# An antibody against an archaeal PRC-barrel protein, swap by swap

The surface we are looking at is mostly loops, with a little helix and a bit of strand, and it mixes acidic side chains with leucines. It belongs to a PRC-barrel domain-containing protein from Archaea, and an antibody Fv covers it. Every structure and outcome here is a model's prediction, untested by experiment.

Here is the target: MAVFANEVMGRDVVDSHNEKLGEITDLIIDKLSGSVTQIVVVLEGNLDPTLLPWDYRDGRMMIPIDDVARISNRIHLRK

And here is the starting antibody: VH: QVQLVESGGVVVQPGGSLRLSCAASGFDFDDYFMHWVRQAPGKGLEWVSLISDDGTKKHYSDSVKGRFTISRDNSKNSLYLQMNSLRTEDTALYYCAKAGLRLFRLTLIDAWGQGTLVTVSS VL: QSVLTQPPSASGTPGQRVTISCSGSSADLAKSYFNWYQHLPGTAPKLLIYSNNKRPSGVPDRFSGSKSGTSASLAISGLQSEDEADYYCAAWVPDIGHVFGGGTKLTVL

This is the structural model for those sequences.
């Protein structure tokens, strides 16, 4: 099944224990392949990004698409 | 039934080195961040270091940066603290401590060992 | 200077309500969760309150926590003699790490 990119913007991103990490705000697309490679997440204000396993730049967390387990009304991470 | 058993605390001279160990049981060790916390005689608790569940993220208090190294061996359910360039102010009871599982609990300490005493004295 | 400041001592009589303050000096604490630890002499420390106001299983409901801005408070109602202990507030502060207050020695008179 597929969804439009604009339909997923602003959805909660949650870990495998259903705890909210933040909200999706963008997608990163490899311009050579056209593939989505990462999601861009604004973290909850009380999370320290230095404790998390993903790259953090300019107030945004870059999570590889391979770490996304499924997309529902929320975006579920494998971990 | 969580158990954390520290070992390796001894008397050591200033400038010396020492490695502390912590044996963990009663929980799935490789799912949890781990801490070291210390308490000098007559003083309060002082956080020393944190290591992530897979060992790739490490944080240190300013008082120990560059001198202490936290590590873990998940196959042995063991946490370590390598202490170099020891100073008299490093004299303390050193606690091994378990973090919580969930995102907001990564830095929470939800279980403690009994501690191992390190004395830095000439 | 301490990032988290607690009074060095507090006291009360059995049955009373006692509060212990924890004053933060960093603006980053406004978004941090505060935790409280109980340390009985000769034992390991014990988690008492997490996430500002939550109790782990096994902690009596006479212990409660609260947060206001960069400060936190621990309240103990129905004070009992076994509550005599050291109490520490703590928080994770970005760029500093895990911070403990200086501790408060509670005496039950």
């Amino acid at each position: 099944m597929a969804v439009f990119a604009n339909e997923v913007m602003g959805r909660d991103v949650v870990d495998s224990h259903n705890e909210k990490l933040g909200e999706i705000t963008d997608l990163i697309i490899d311009k050579l392949s056209g593939s989505v490679t990462q999601i861009v997440v604004v973290l909850e204000g009380n999370l320290d990004p230095t404790l998390l396993p993903w790259d953090y730049r300019d107030g945004r967390m870059m999570i590889p698409i391979d770490d996304v387990a499924r997309i529902s009304n929320r975006i579920h991470l494998r971990k | 039934q969580v158990q954390l058993v520290e070992s390796g605390g001894v008397v050591v001279q200033p400038g010396g080195s020492l490695r502390l160990s912590c044996a963990a049981s009663g929980f799935d060790f490789d799912d949890y961040f781990m801490h070291w916390v210390r308490q000098a005689p007559g003083k309060g608790l002082e956080w020393v270091s944190l290591i992530s569940d897979d060992g790739t993220k490490k944080h240190y208090s300013d008082s120990v940066k560059g001198r202490f190294t936290i590590s873990r061996d998940n196959s042995k359910n063991s946490l370590y603290l390598q202490m170099n360039s020891l100073r008299t102010e490093d004299t303390a009871l050193y606690y091994c401590a378990k973090a919580g599982l969930r995102l907001f609990r990564l830095t929470l300490i939800d279980a403690w060992g009994q501690g191992t005493l390190v004395t830095v004295s000439s | 200077q301490s990032v988290l400041t607690q009074p060095p001592s507090a006291s009360g009589t059995p049955g009373q309500r006692v509060t212990i303050s924890c004053s933060g000096s960093s603006a980053d604490l406004a978004k941090s969760y505060f935790n409280w630890y109980q340390h009985l002499p000769g034992t390991a420390p014990k988690l008492l309150i997490y996430s500002n106001n939550k109790r782990p299983s096994g902690v009596p409901d006479r212990f409660s926590g609260s947060k206001s801005g960069t400060s936190a408070s621990l309240a103990i109602s129905g004070l009992q003699s076994e509550d005599e202990a050291d109490y520490y507030c703590a928080a994770w502060v970005p760029d500093i790490g895990h911070v403990f207050g200086g501790g408060t020695k509670l005496t039950v008179l």

Numbering runs sequentially along each chain, with no antibody scheme. Antibody residues are marked heavy or light. Each mutant is made from the running best and compared with it.

## 1. Heavy Arg102Ser + light Pro94Ile

If these swaps were made, binding would be expected to improve. Heavy Arg102, in CDR-H3, forms a salt bridge with target Glu19. Serine trades that for a hydrogen bond and also rests against target His17. Next door, heavy Leu103 gains a backbone hydrogen bond to target Asp15 and reaches target Leu52 and Trp54.

In CDR-L3, light Ile94 packs against target Asp48, which proline only grazes. Heavy Thr107 loses target Leu51, and light Tyr33 loses its hydrogen bond to target Asn46. Perhaps the smaller serine lets CDR-H3 settle closer, but we cannot divide the credit. Both swaps go into the running best.

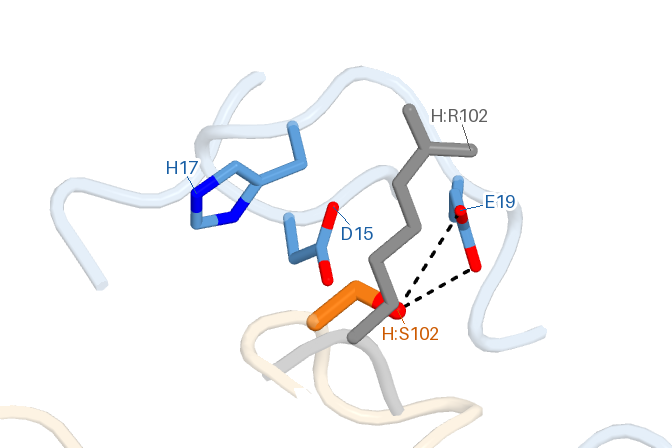
Heavy Arg102Ser near target Asp15, His17 and Glu19, with the old side chain gray, the new one orange and target residues blue. These views use one predicted model apiece and draw its polar contacts as dashes; the text counts only contacts that most of the models share.

## 2. Light Tyr33Asp

Here we model light Tyr33Asp, and it appears to leave predicted binding about the same. This CDR-L1 tyrosine lies against target Asn46, whereas aspartate hydrogen-bonds to it. Meanwhile, heavy Ser102 stops packing against target Glu19. The gain and losses may cancel, and the running best keeps tyrosine.

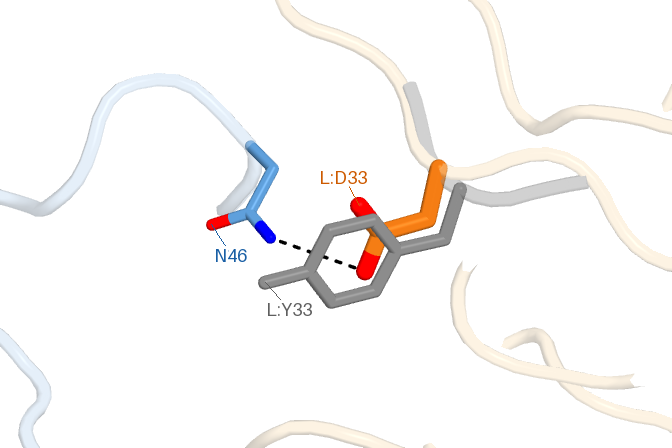
Light Tyr33Asp beside target Asn46.

## 3. Heavy Lys57Gln + heavy Leu106Ile

With this pair, the modeled interface is likely worse than that of the running best. At heavy 57, in CDR-H2, lysine and glutamine both just skim the target from Thr50 to Pro53. In CDR-H3, heavy Ile106 sits against target Leu51, which leucine only brushes.

However, heavy Phe33 loses that same Leu51, and heavy His59 loses its hydrogen bond to target Thr50. The fit around the helix seems disturbed, though either swap could be responsible. We keep neither.

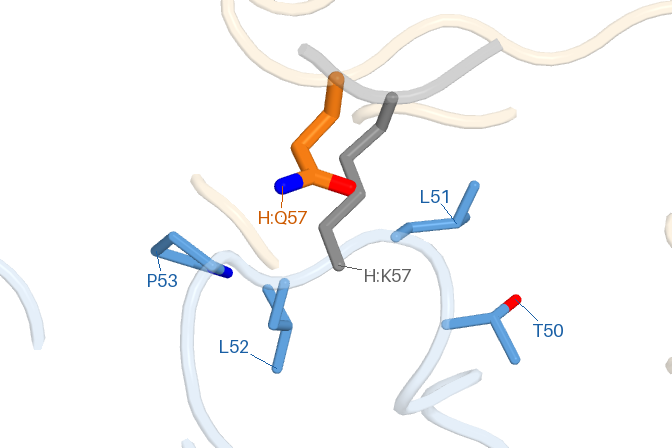
Heavy Lys57Gln beside target Thr50, Leu51, Leu52 and Pro53.

## 4. Heavy Leu101Ile

This swap is predicted to make little difference to binding. Leucine and isoleucine both lean on target His17 from CDR-H3, so moving the side chain's branch point seems unimportant here. Leucine stays.

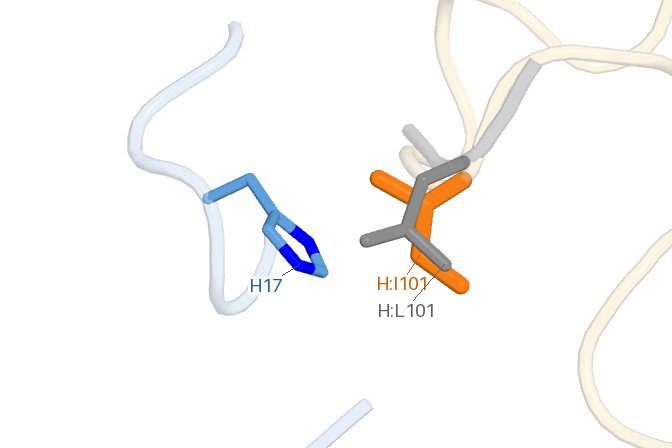
Heavy Leu101Ile next to target His17.

## 5. Heavy Phe104Ile

Basically, heavy Phe104Ile pushes predicted binding upward. In CDR-H3, the phenylalanine lies against target Glu19 and Asn46. Isoleucine keeps Glu19 and exchanges Asn46 for Leu47, a natural partner for an aliphatic side chain.

The rest of the loop responds. Heavy Ser102 stops packing on target Glu19 and hydrogen-bonds to target Asp15, heavy Leu103 reaches target Lys79, and heavy Leu106 meets target Leu51. The compact side chain plausibly seats the whole loop better. This becomes the running best.

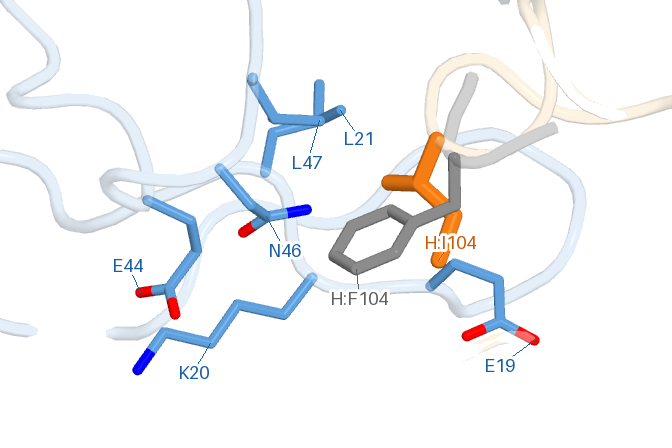
Heavy Phe104Ile among target Glu19, Lys20, Leu21, Glu44, Asn46 and Leu47.

## 6. Heavy Leu50Arg + heavy Ile104Thr

If we made these swaps, binding would be expected to suffer severely. In the running best, heavy Leu50 in CDR-H2 touches target Leu51, and heavy Ile104 touches target Glu19 and Leu47. The mutant cannot be placed reliably on the target, so we have no new contacts to read.

Both swaps put polar groups where hydrophobic side chains meet target leucines. That is a plausible cause, but we cannot say which matters more. Both are dropped.

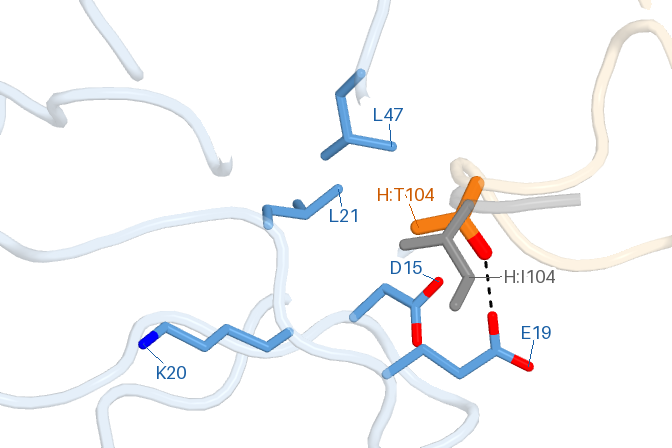
Heavy Ile104Thr with target Asp15, Glu19, Lys20, Leu21 and Leu47.

## 7. Light Trp92Gly

What is modeled now is light Trp92Gly, and it appears to impair predicted binding greatly. This CDR-L3 tryptophan does double duty, hydrogen-bonding to target Asp48 while packing against both Asp48 and Leu51. Glycine, with no side chain, holds on to nothing.

Elsewhere, heavy Lys57 gains a hydrogen bond to the backbone of target Thr50. Heavy Ser102 regains target Glu19 but loses its bond to Asp15, and heavy Leu103 leaves target Lys79. Apparently no rearrangement makes up for the missing ring. We keep tryptophan.

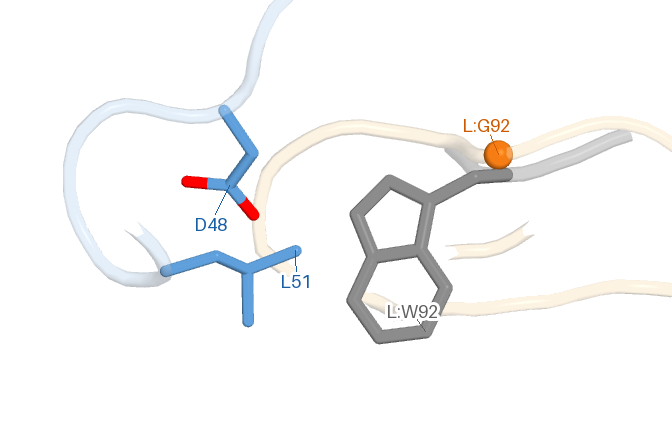
Light Trp92Gly facing target Asp48 and Leu51.

## 8. Heavy Lys57Glu + light Trp92Ile

With these swaps, the modeled interface is likely far worse than that of the running best. Heavy Lys57 by now packs against target Leu51 and hydrogen-bonds to the backbone of Leu52, while light Trp92 holds target Asp48 and Leu51. For the mutant, no dependable binding arrangement emerges.

Glutamate cannot donate lysine's hydrogen bond, and it brings negative charge toward an acidic target. Isoleucine lacks tryptophan's broad ring and its donor. Either could hurt, and neither is kept.

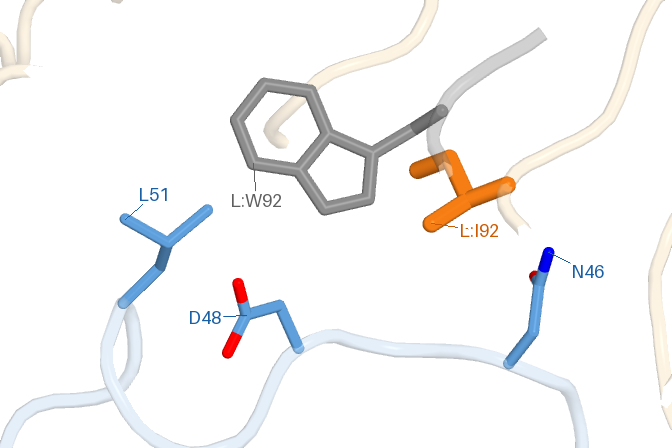
Light Trp92Ile near target Asn46, Asp48 and Leu51.

## 9. Light Tyr33Asp

On the present running best, light Tyr33Asp is predicted to improve binding. Once again, packing against target Asn46 gives way to a hydrogen bond, a good match between a carboxylate and an amide. Heavy Leu103 lets go of target Lys79.

Why does this differ from mutant 2? The only change in background is heavy Phe104Ile, which takes a ring away from target Asn46. That may let the aspartate's bond count for more, though the contacts do not settle it. We carry light Asp33 forward.

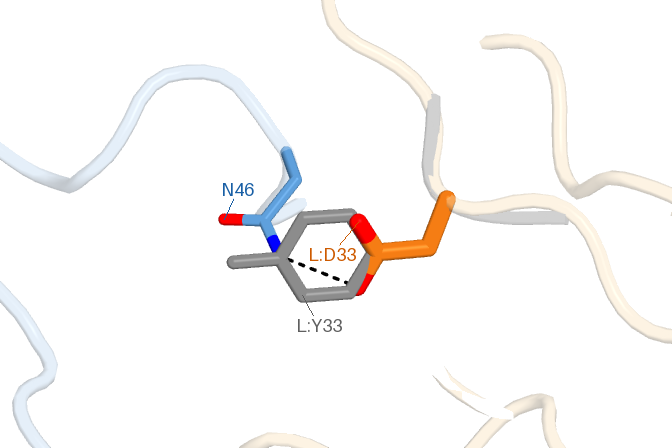
Light Tyr33Asp and target Asn46.

## 10. Heavy Leu103Asp

In short, heavy Leu103Asp pushes predicted binding sharply downward. This CDR-H3 leucine nestles among target Asp15, Leu21, Leu52 and Trp54, and its backbone hydrogen-bonds to Asp15. Aspartate makes only glancing contact with target Asp15, Leu52 and Lys79.

Heavy Ile104 picks up target Asp15 and Leu21, but heavy Leu50 loses target Leu51, and heavy Leu101 loses target His17. A carboxylate is presumably unwelcome in a greasy site with another carboxylate at its edge. Leucine stays.

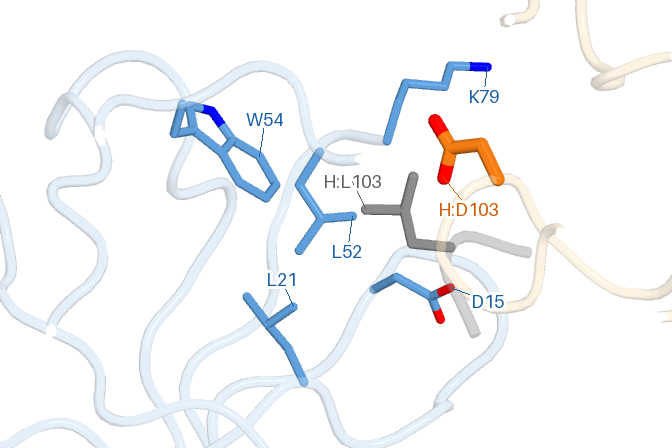
Heavy Leu103Asp among target Asp15, Leu21, Leu52, Trp54 and Lys79.

## 11. Heavy Phe33Leu + heavy His59Asn

If this pair were introduced, binding would be expected to be much weaker. Heavy Phe33 in CDR-H1 and heavy His59 in CDR-H2 both press a ring against target Leu51. The replacement leucine makes no lasting contact, and the asparagine hardly reaches it. Smaller side chains seem to leave Leu51 poorly enclosed, although we cannot apportion the loss. The running best keeps both rings.

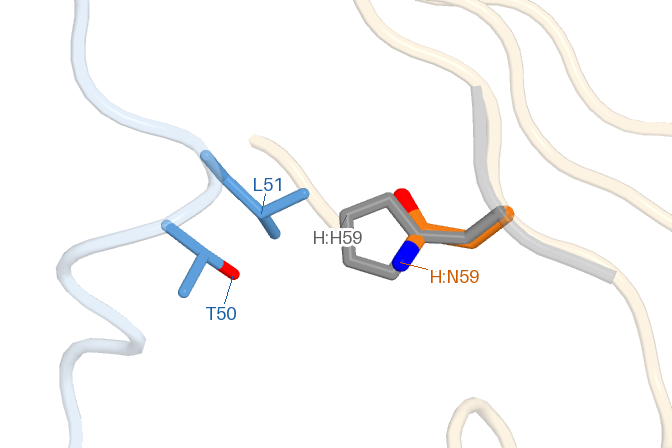
Heavy His59Asn beside target Thr50 and Leu51.

## 12. Heavy Lys57Arg

This time we model heavy Lys57Arg, and predicted binding appears essentially unaffected. Like lysine, arginine touches target Leu51 and hydrogen-bonds to the backbone of Leu52. It also lies along target Leu52 and Pro53, with no evident benefit. Either long, positive donor seems to serve, and lysine remains.

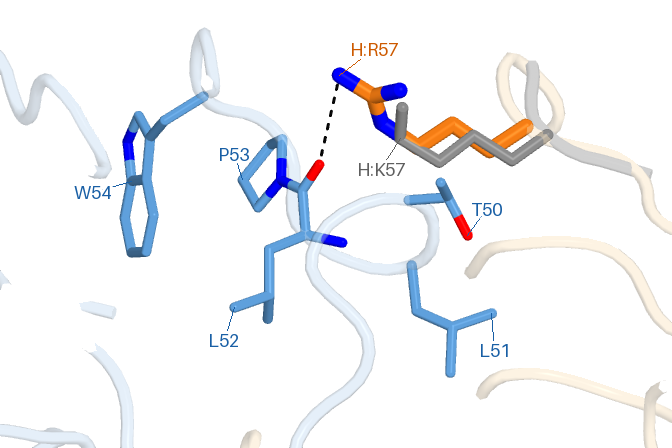
Heavy Lys57Arg alongside target Thr50, Leu51, Leu52, Pro53 and Trp54.

## 13. Heavy Lys57Arg + light Asp28Glu

For this combination, the modeled interface is likely on a par with the running best. Heavy Arg57 keeps the hydrogen bond to the backbone of target Leu52, while its packing shifts from Leu51 to Leu52 and Pro53. Light 28, in CDR-L1, has no stable target contact with either acid. The preserved bond may be what counts. Neither swap is adopted.

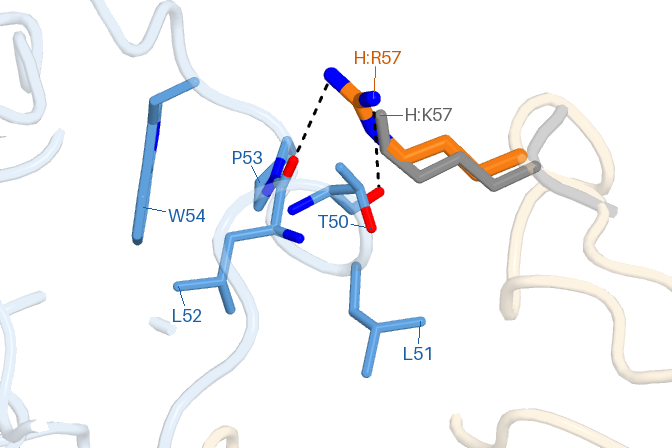
Heavy Lys57Arg with the target stretch from Thr50 to Trp54.

## 14. Light Asp28Glu

On its own, light Asp28Glu is predicted to have no real effect on binding. Glutamate keeps the charge and adds a methylene, yet still does not engage the target. We stay with aspartate.

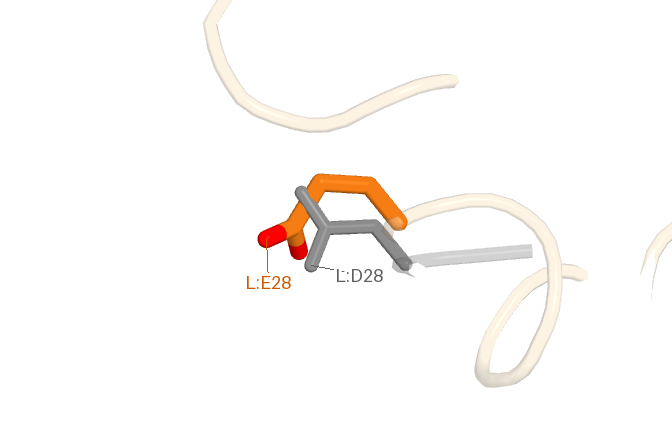
Light Asp28Glu, with no target residue close enough to be drawn.

## 15. Heavy Leu101Ser

Basically, heavy Leu101Ser moves predicted binding neither up nor down. Even the small, polar serine still touches target His17. Together with the isoleucine mutant, this suggests that the contact depends little on hydrophobic bulk. The running best is unchanged.

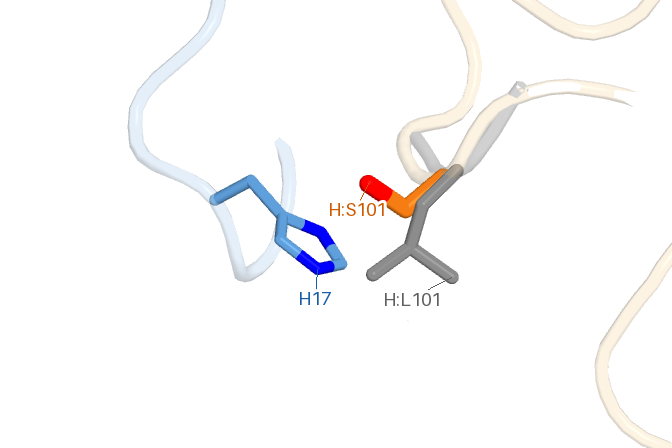
Heavy Leu101Ser next to target His17.

## 16. Heavy Lys57Arg + heavy Leu101Ser

If both swaps were made, binding would be expected to stay much as it is. Heavy Arg57 retains lysine's contacts and adds packing on target Leu52 and Pro53, while heavy Ser101 still meets target His17. Light Asp33 loses its hydrogen bond to target Asn46 without an apparent net cost, which cautions us against explaining too much by that bond. We take neither swap.

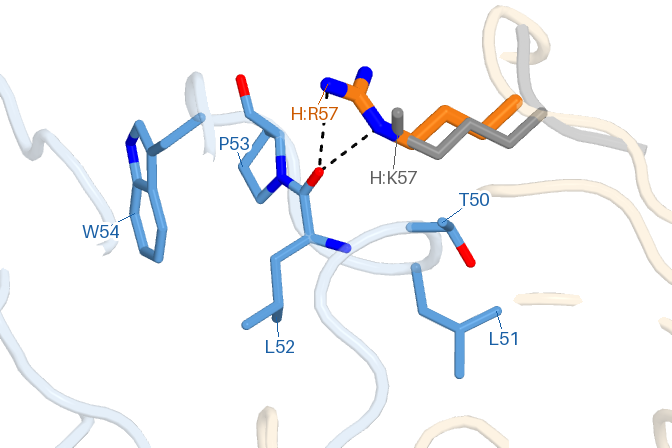
Heavy Lys57Arg near target Thr50, Leu51, Leu52, Pro53 and Trp54.

## 17. Light Ile94Val

The swap modeled here is light Ile94Val, and it appears to leave predicted binding about where it is. Both branched side chains pack against target Asp48, so isoleucine's extra carbon seems dispensable. Isoleucine stays.

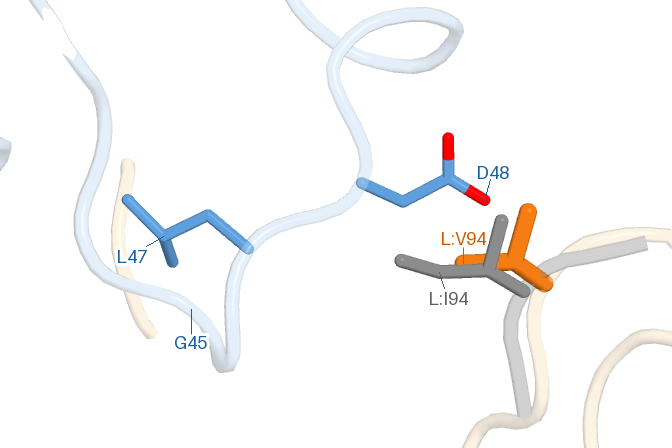
Light Ile94Val near target Gly45, Leu47 and Asp48.

## What this target wants

The best design overall is mutant 9, carrying heavy Arg102Ser + heavy Phe104Ile + light Tyr33Asp + light Pro94Ile. Its interface is confidently modeled, and it is predicted to bind far better than the start.

Here is its sequence: VH: QVQLVESGGVVVQPGGSLRLSCAASGFDFDDYFMHWVRQAPGKGLEWVSLISDDGTKKHYSDSVKGRFTISRDNSKNSLYLQMNSLRTEDTALYYCAKAGLSLIRLTLIDAWGQGTLVTVSS VL: QSVLTQPPSASGTPGQRVTISCSGSSADLAKSDFNWYQHLPGTAPKLLIYSNNKRPSGVPDRFSGSKSGTSASLAISGLQSEDEADYYCAAWVIDIGHVFGGGTKLTVL

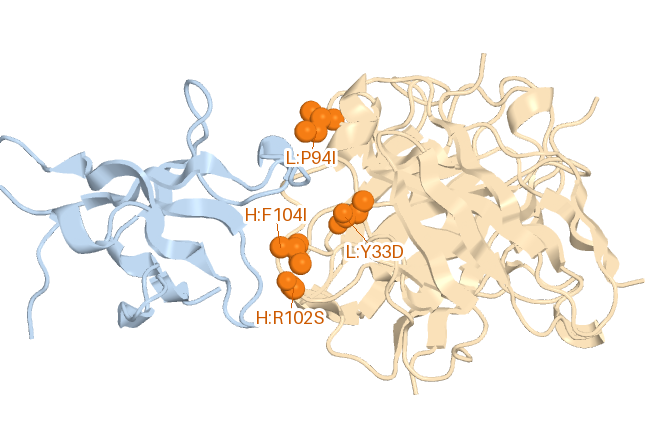
The whole final complex, with the target pale blue, the antibody pale orange and the side chains that differ from the start as orange spheres.

The predictions favor enclosing target Leu51 with rings and hydrophobic side chains: heavy Phe33, Leu50, His59 and Leu106, plus light Trp92, which also hydrogen-bonds to target Asp48. They favor leucine at heavy 103, against target Leu21, Leu52 and Trp54, and a compact aliphatic side chain at heavy 104, against target Leu47. Light Trp92 and heavy Leu103 have the clearest support, since each is swapped alone at a large predicted cost.

Around that core, the models favor polar partners: lysine or arginine at heavy 57 for the backbone of target Leu52 and, with heavy Ile104 present, aspartate at light 33 for target Asn46. Heavy Ser102 bonds to target Asp15 and heavy Arg105 forms a salt bridge with target Glu19, though neither is tested alone. Heavy 101, light 28 and light 94 tolerate the alternatives tried on their own.

What the predictions disfavor is negative charge at heavy 103, loss of the tryptophan at light 92 and, judging from paired swaps, smaller or more polar side chains against the target's leucines.